The target is 7,8-dihydroneopterin aldolase from Sporocytophaga.

Target sequence: MKEDIEVALEGLEFFAYHGLYEEETKTGNRFIVDVKVNYPKINYLSDDISEVVDYVKLFQIVKLEMEVPSKLLEVVAQKIVDAIFNLYPNITSAEATVSKMNPPLGSLCKKSKVTIRRIND

Starting nanobody, numbered sequentially along the chain: QVQLQESGGGLVQAGSSLRLACAATGSSFRILAMGWYRQAPGKQRGMVAIIFSDGSTYYADSVKGRFTISRDNAKNTVYLQMNSLKPEDTATYYCHALVTLRRGGTYVVDVYWGQGTQVTVSS

Predicted complex (target, then binder):
């Protein structure tokens, strides 16, 4: 019998300065970040944080990467996924979704978003 | 309020070593992580190395095996030992600290940055 553990942070809210346009990098935007990590449950869990992917660490990664502006949300999401795999090289997959709220498209739009999912084959 | 003081930058030849230091000072804060980002001219600031409060570390692929981050908890100081330096390592290195602190009666998580220290590696 195979078991898999999924740990996620949903709805992390940030005010940040990512964007392609100069106005966006000066005035900022509201962003929502979601992160999801899957990894195999190999052994019976012994109530020890060292045996699991720590979602507090996932939050810390996201907080740090959201501090450094990028033009493309794809790049922000990529950096988040890169850092997760750097800390947890043996996970099955990691997914980061970065949503820009009320993007400046010239029409009403609640959000635009980019998701990167990396699978460890 | 938290202040970060960086030191240890300079001009060196390729193949040389440098050691950066960053000390965090202030009142009523707790460090969750410290580390360095770097920015070369015309590039965006990118992560170099991070050490978390539990002692775990992260390194950018470009510096793995050459750079080592360490921490002195008693001094709230983080060190970056940079060995086998390459011209591509030339950048302004910015220390950062991810902290928890009380602001207006609430508990918040925030990031503080140093002013940056220049590292220049000549071929």
């Amino acid at each position: 019998m195979k078991e898999d553990i999924e740990v996620a942070l949903e709805g992390l809210e940030f005010f940040a300065y990512h964007g392609l346009y100069e106005e966006e990098t000066k005035t900022g935007n509201r962003f929502i970040v979601d992160v999801k990590v899957n990894y195999p449950k190999i052994n019976y869990l012994s109530d020890d944080i060292s045996e699991v992917v720590d979602y507090v660490k996932l939050f810390q990664i996201v907080k740090l990467e959201m501090e450094v502006p990028s033009k493309l949300l794809e790049v922000v999401a990529q950096k988040i996924v890169d850092a997760i795999f750097n800390l947890y090289p043996n996970i099955t997959s990691a997914e980061a979704t970065v949503s820009k709220m009320n993007p400046p498209l010239g029409s009403l739009c609640k959000k635009s978003k980019v998701t990167i999912r990396r699978i460890n084959d | 309020q938290v202040q970060l003081q960086e030191s240890g930058g300079g001009l060196v030849q390729a193949g040389s070593s440098l050691r950066l230091a960053c000390a965090a000072t202030g009142s009523s804060f707790r460090i969750l992580a410290m580390g360095w980002y770097r920015q070369a001219p015309g590039k965006q600031r990118g992560m170099v190395a991070i050490i978390f409060s539990d002692g775990s570390t992260y390194y950018a692929d470009s510096v793995k095996g050459r750079f080592t981050i360490s921490r002195d908890n008693a001094k709230n100081t983080v060190y970056l030992q940079m060995n086998s330096l390459k011209p591509e390592d030339t950048a302004t290195y910015y220390c950062h600290a991810l902290v928890t602190l009380r602001r207006g009666g609430t508990y918040v998580v925030d990031v503080y940055w140093g002013q940056g220290t220049q590292v220049t590696v000549s071929s």

All structures and binding effects described here are computed predictions, not experimental measurements.

The first variant swaps the binder's valine 109 to serine in CDR3, where the valine rests against the target's Phe59. Predicted binding is preserved, and the starting design remains the current lead. Ser109 only grazes target Phe59 and Lys63, while binder Tyr58 picks up target Leu87. The valine's packing therefore seems dispensable.

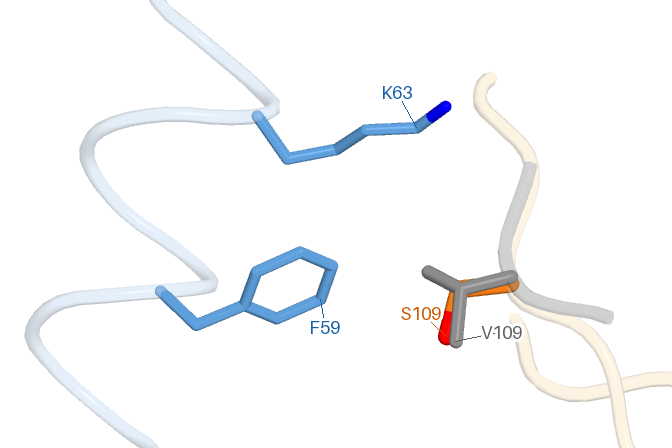
Valine 109 to serine beside target Phe59 and Lys63, with the old side chain gray, the new one orange and target residues blue. The close-ups each come from a single predicted structure, whose polar contacts are dashed; the text follows the consensus of the predictions, so the two can differ.

The next variant combines phenylalanine 52 to histidine, serine 56 to threonine, tyrosine 58 to phenylalanine and aspartate 110 to serine. In CDR2, Phe52 lies against target Lys57, Gln60 and Leu87, Ser56 hydrogen-bonds to Lys57, and Tyr58 covers target Ala83 and Asn86. In CDR3, Asp110 sits near the target's like-charged Glu67. The result is predicted to be a far worse binder. It cannot be placed reliably on the target, and no single swap can be blamed.

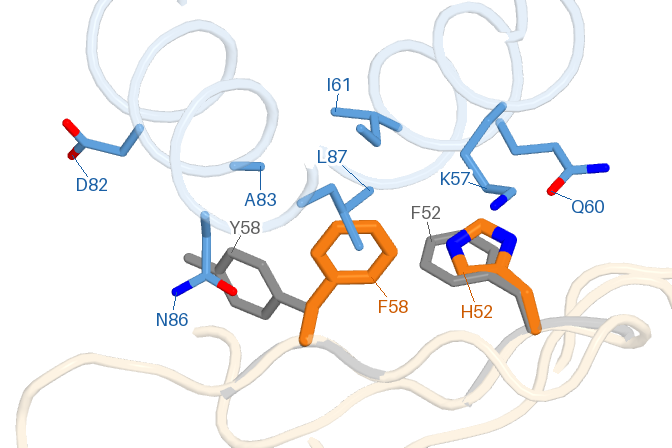
Phenylalanine 52 to histidine and tyrosine 58 to phenylalanine, overlaid on the earlier pose near target Lys57, Gln60, Ala83, Asn86 and Leu87.

Another CDR2 variant takes phenylalanine 52 to valine, threonine 57 to valine, tyrosine 58 to arginine and tyrosine 59 to leucine. Besides the Phe52 and Tyr58 contacts, this involves Thr57, which brushes target Asn86 and Leu87, and Tyr59, whose backbone hydrogen-bonds to Asn86. The swaps yield a binder expected to grip far less firmly than the current lead. No dependable bound structure emerges to separate their effects.

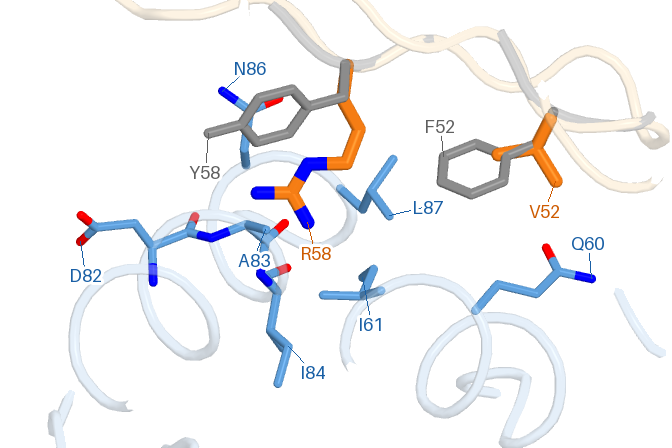
Tyrosine 58 to arginine and phenylalanine 52 to valine, overlaid on the earlier pose near target Gln60, Ala83, Asn86 and Leu87.

Phenylalanine 52 to leucine changes only the ring that meets target Lys57, Gln60 and Leu87. With this swap, the modelled complex seems far more loosely bound, and its geometry becomes uncertain. Leucine is also hydrophobic, so the ring's size or flat shape probably matters.

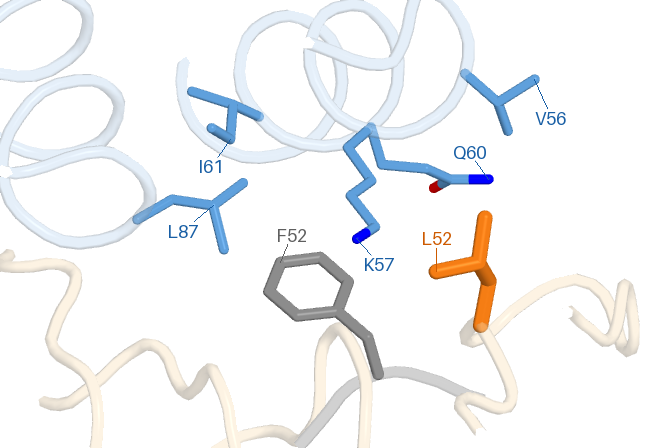
Phenylalanine 52 to leucine among target Val56, Lys57, Gln60, Ile61 and Leu87.

Leucine 98 to tyrosine alters a CDR3 residue lying against target Gln60 and Lys63. The prediction flags a large affinity loss. The new contacts are unresolved, but the bulkier tyrosine may not fit against the target helix.

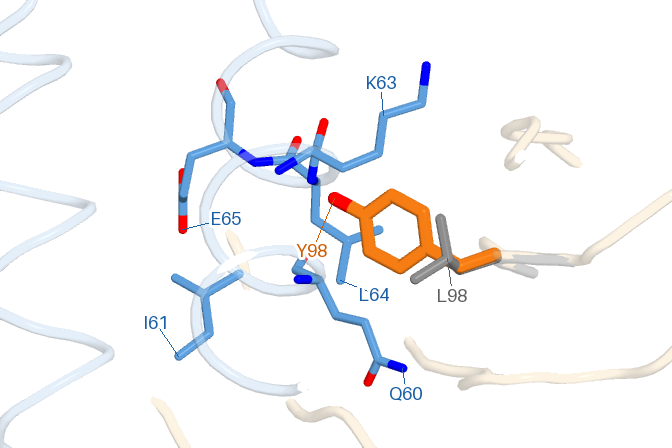
Leucine 98 to tyrosine, overlaid on the earlier pose near target Gln60, Lys63 and Leu64.

Phenylalanine 52 to methionine replaces the ring against target Lys57, Gln60 and Leu87 with a flexible chain. According to the prediction, this variant binds far worse than the current lead. It finds no convincing placement, again suggesting that hydrophobicity alone cannot stand in for the ring.

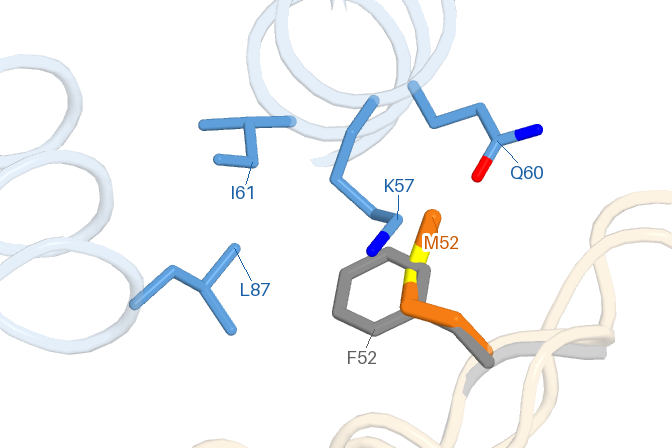
Phenylalanine 52 to methionine, overlaid on the earlier pose near target Lys57, Gln60, Ile61 and Leu87.

Leucine 32 to glutamate changes a CDR1 residue that only skims target Gln60. Predicted binding is enhanced, and this variant becomes the current lead. Glu32 touches Gln60 just as lightly, so the contacts do not explain the gain.

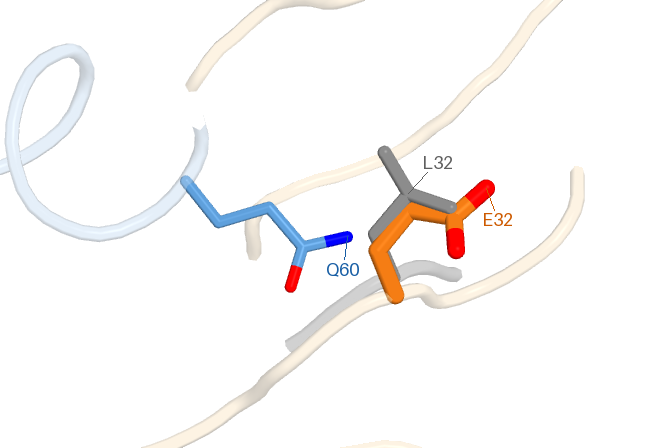
Leucine 32 to glutamate beside target Gln60.

Aspartate 54 to glutamine alters the CDR2 residue that forms a salt bridge with target Lys57. The computed result is a far worse binder. Gln54 still leans on the lysine but is neutral, which points to the lost charge pairing as the likely cause.

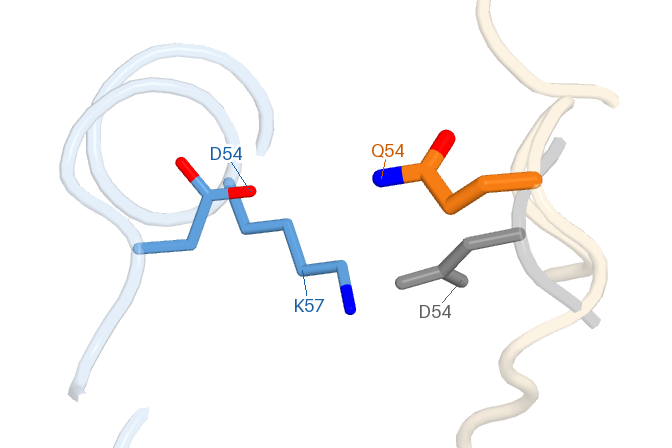
The binder's aspartate 54 to glutamine beside target Lys57 and the target's own Asp54.

Valine 111 to isoleucine enlarges a CDR3 side chain nestled against target Lys63, Leu64 and Glu67. The swap yields a binder predicted to grip more firmly, and it joins Glu32 in the current lead. Ile111 keeps the same partners, and its extra carbon plausibly fills the space between them better.

The surroundings shift too. Binder Ile50 and Phe52 gain contact with target Leu64, and Tyr58 with target Leu87. Binder His96 leaves Leu64, Met47 leaves target Glu65, and Asp110 is no longer close to Glu67, which may ease repulsion.

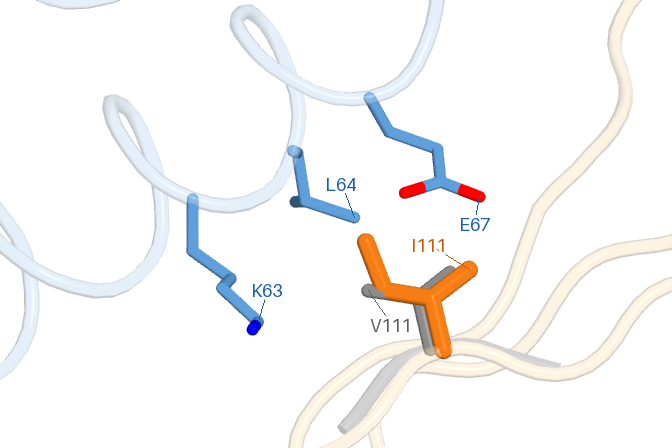
Valine 111 to isoleucine beside target Lys63, Leu64 and Glu67.

The next variant combines alanine 33 to serine, tyrosine 58 to valine, leucine 98 to isoleucine and threonine 106 to serine. Ala33, in CDR1, grazes target Leu64. Tyr58 covers target Ala83, Asn86 and Leu87 and hydrogen-bonds to the Ala83 backbone. Leu98 meets target Gln60, Lys63 and Leu64, while Thr106, also in CDR3, has no lasting contact. With these swaps, the modelled complex seems more tightly bound, and all four enter the current lead.

Ser33 now hydrogen-bonds to Gln60. Val58 keeps the tyrosine's packing partners without its hydrogen bond, and Ile98 retains Gln60 and Leu64. Framework Tyr37 gains packing against target Leu64 and Glu65 and a hydrogen bond to the latter, while binder Phe52 releases Leu64 and Val109 releases target Phe59. The new hydrogen bonds may help, but no swap can be credited alone.

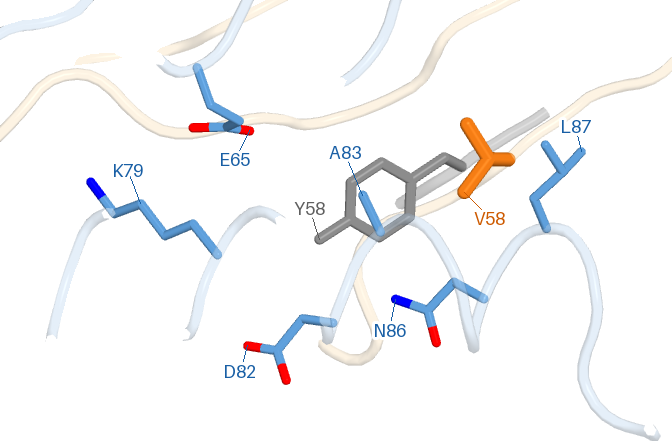
Tyrosine 58 to valine near target Ala83, Asn86 and Leu87.

Isoleucine 111 to glutamine puts a polar group at the position facing target Lys63, Leu64 and Glu67. The prediction signals a large drop in affinity. Gln111 hydrogen-bonds to the Lys63 backbone but gives up Leu64. Binder Ser33 and Gln44 lose hydrogen bonds to target Gln60 and Ser70, respectively, and Tyr37 loses its packing against target Glu65. The new bond apparently cannot make up for the lost hydrophobic fit.

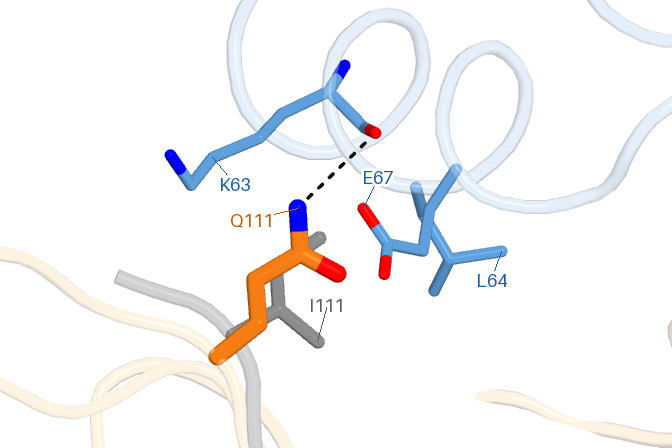
Isoleucine 111 to glutamine beside target Lys63, Leu64 and Glu67.

Threonine 57 to tyrosine enlarges a CDR2 residue that just reaches target Leu87. According to the prediction, this variant binds about as well as the current lead, which stays unchanged. Tyr57 likewise only brushes Leu87, although binder Asp61 gains a hydrogen bond to target Asn86. The ring probably lies mostly outside the interface.

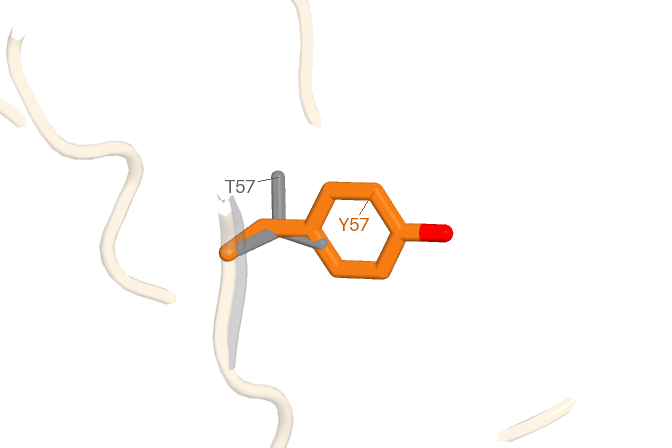
Threonine 57 to tyrosine, with no target residue near enough to be drawn.

Isoleucine 50 to glutamate changes a CDR2 residue resting on target Leu64. Predicted binding is sharply diminished. Glu50 still meets Leu64, but framework Trp113 no longer does, and binder Ser33 loses its bond to target Gln60. Burying a charge against leucine is the likely cost.

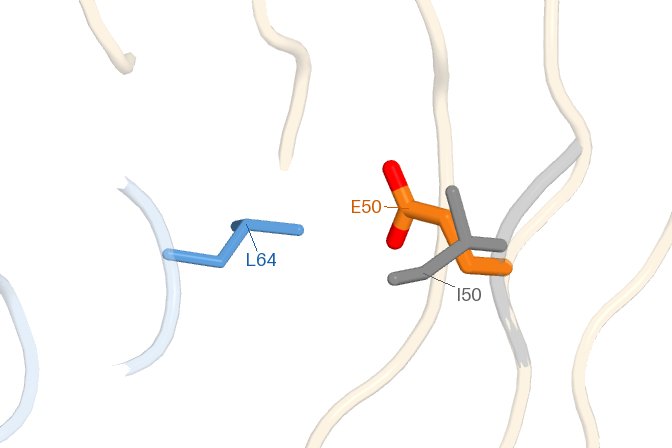
Isoleucine 50 to glutamate beside target Leu64.

Valine 109 to isoleucine extends a side chain that now lies against target Lys63. The change is predicted to be roughly neutral and is not kept. Ile109 reaches target Phe59 as well as Lys63. As with serine here, contact with Phe59 seems to count for little.

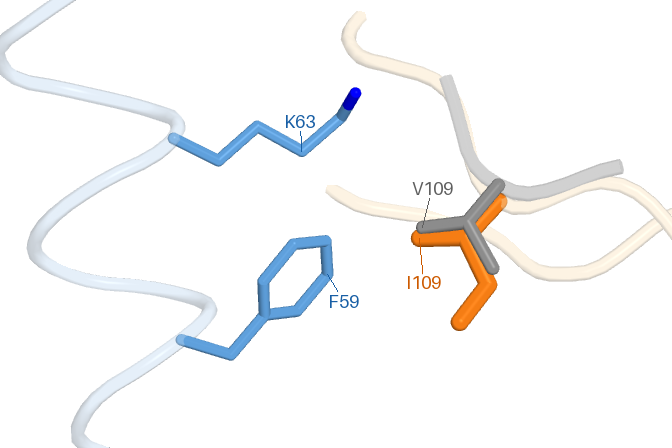
Valine 109 to isoleucine beside target Phe59 and Lys63.

Phenylalanine 52 to methionine is now made in the current lead, where the ring still meets target Lys57, Gln60 and Leu87. It yields a binder expected to grip less firmly, a smaller penalty than before. Met52 keeps Lys57 and Leu87 but trades Gln60 for target Ile61. The binder also loses the Ser33 bond to Gln60, the Gln44 bond to target Ser70 and Tyr37's packing on target Glu65. The accumulated swaps may cushion the change, yet the ring is still preferred.

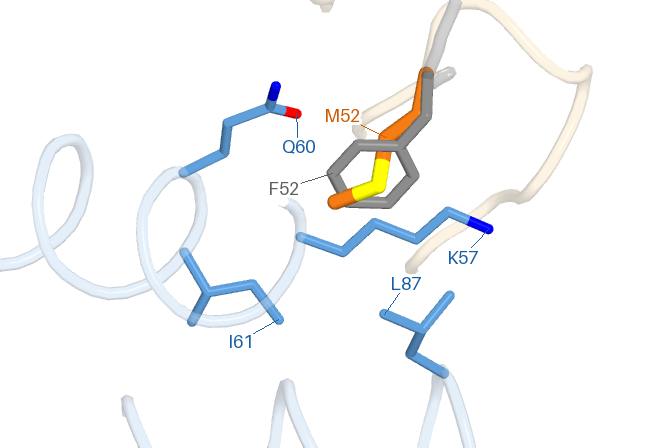
Phenylalanine 52 to methionine among target Lys57, Gln60, Ile61 and Leu87.

Another variant combines glutamate 32 to isoleucine, threonine 57 to valine, valine 58 to alanine and histidine 96 to aspartate. Glu32 skims target Gln60, Thr57 skims target Leu87, Val58 covers target Ala83, Asn86 and Leu87, and His96 in CDR3 again rests on target Leu64. With these swaps, the modelled complex seems far more loosely bound.

Ile32 and Val57 remain peripheral, Ala58 loses Ala83, and Asp96 sits against Leu64. Binder Ser33 loses its bond to Gln60, and Tyr37 leaves target Val68. A charge beside Leu64 is a plausible cause, though the swaps are not tested separately.

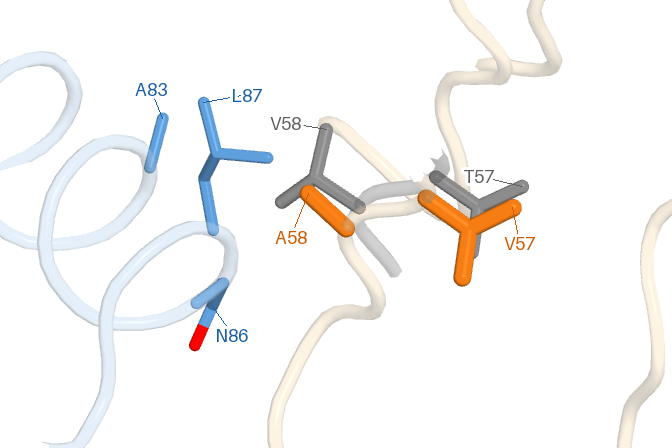
Valine 58 to alanine and threonine 57 to valine beside target Ala83, Asn86 and Leu87.

The best design carries leucine 32 to glutamate, alanine 33 to serine, tyrosine 58 to valine, leucine 98 to isoleucine, threonine 106 to serine and valine 111 to isoleucine. It is predicted to bind far better than the starting nanobody, with a confidently modelled interface.

Final sequence: QVQLQESGGGLVQAGSSLRLACAATGSSFRIESMGWYRQAPGKQRGMVAIIFSDGSTVYADSVKGRFTISRDNAKNTVYLQMNSLKPEDTATYYCHAIVTLRRGGSYVVDIYWGQGTQVTVSS

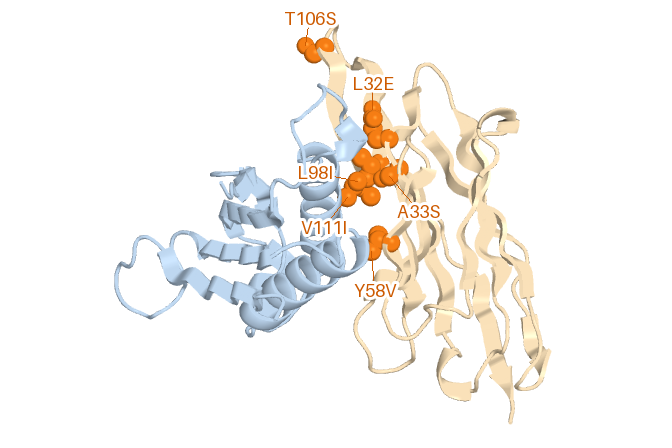
The whole final complex, with the target pale blue, the binder pale orange and side chains that differ from the start as orange spheres.

The predictions favor a binder that surrounds the target's helical Leu64 with largely nonpolar surface. Isoleucines at binder positions 50 and 111 suit this patch, accompanied by Tyr37, His96, Ile98 and Trp113. In CDR2, they favor phenylalanine at 52 against target Lys57, Gln60 and Leu87, and a negative charge at 54 to pair with Lys57. Binder Glu32 is favored for no clear structural reason, while Ser33, Val58, Ile98 and Ser106 are supported only as a group. Binder positions 57 and 109 tolerate the single swaps tried.

The predictions argue against replacing the ring at 52 with leucine or methionine, neutralizing Asp54, placing a bulky tyrosine at 98, or facing target Leu64 with an acid at 50 or a polar amide at 111.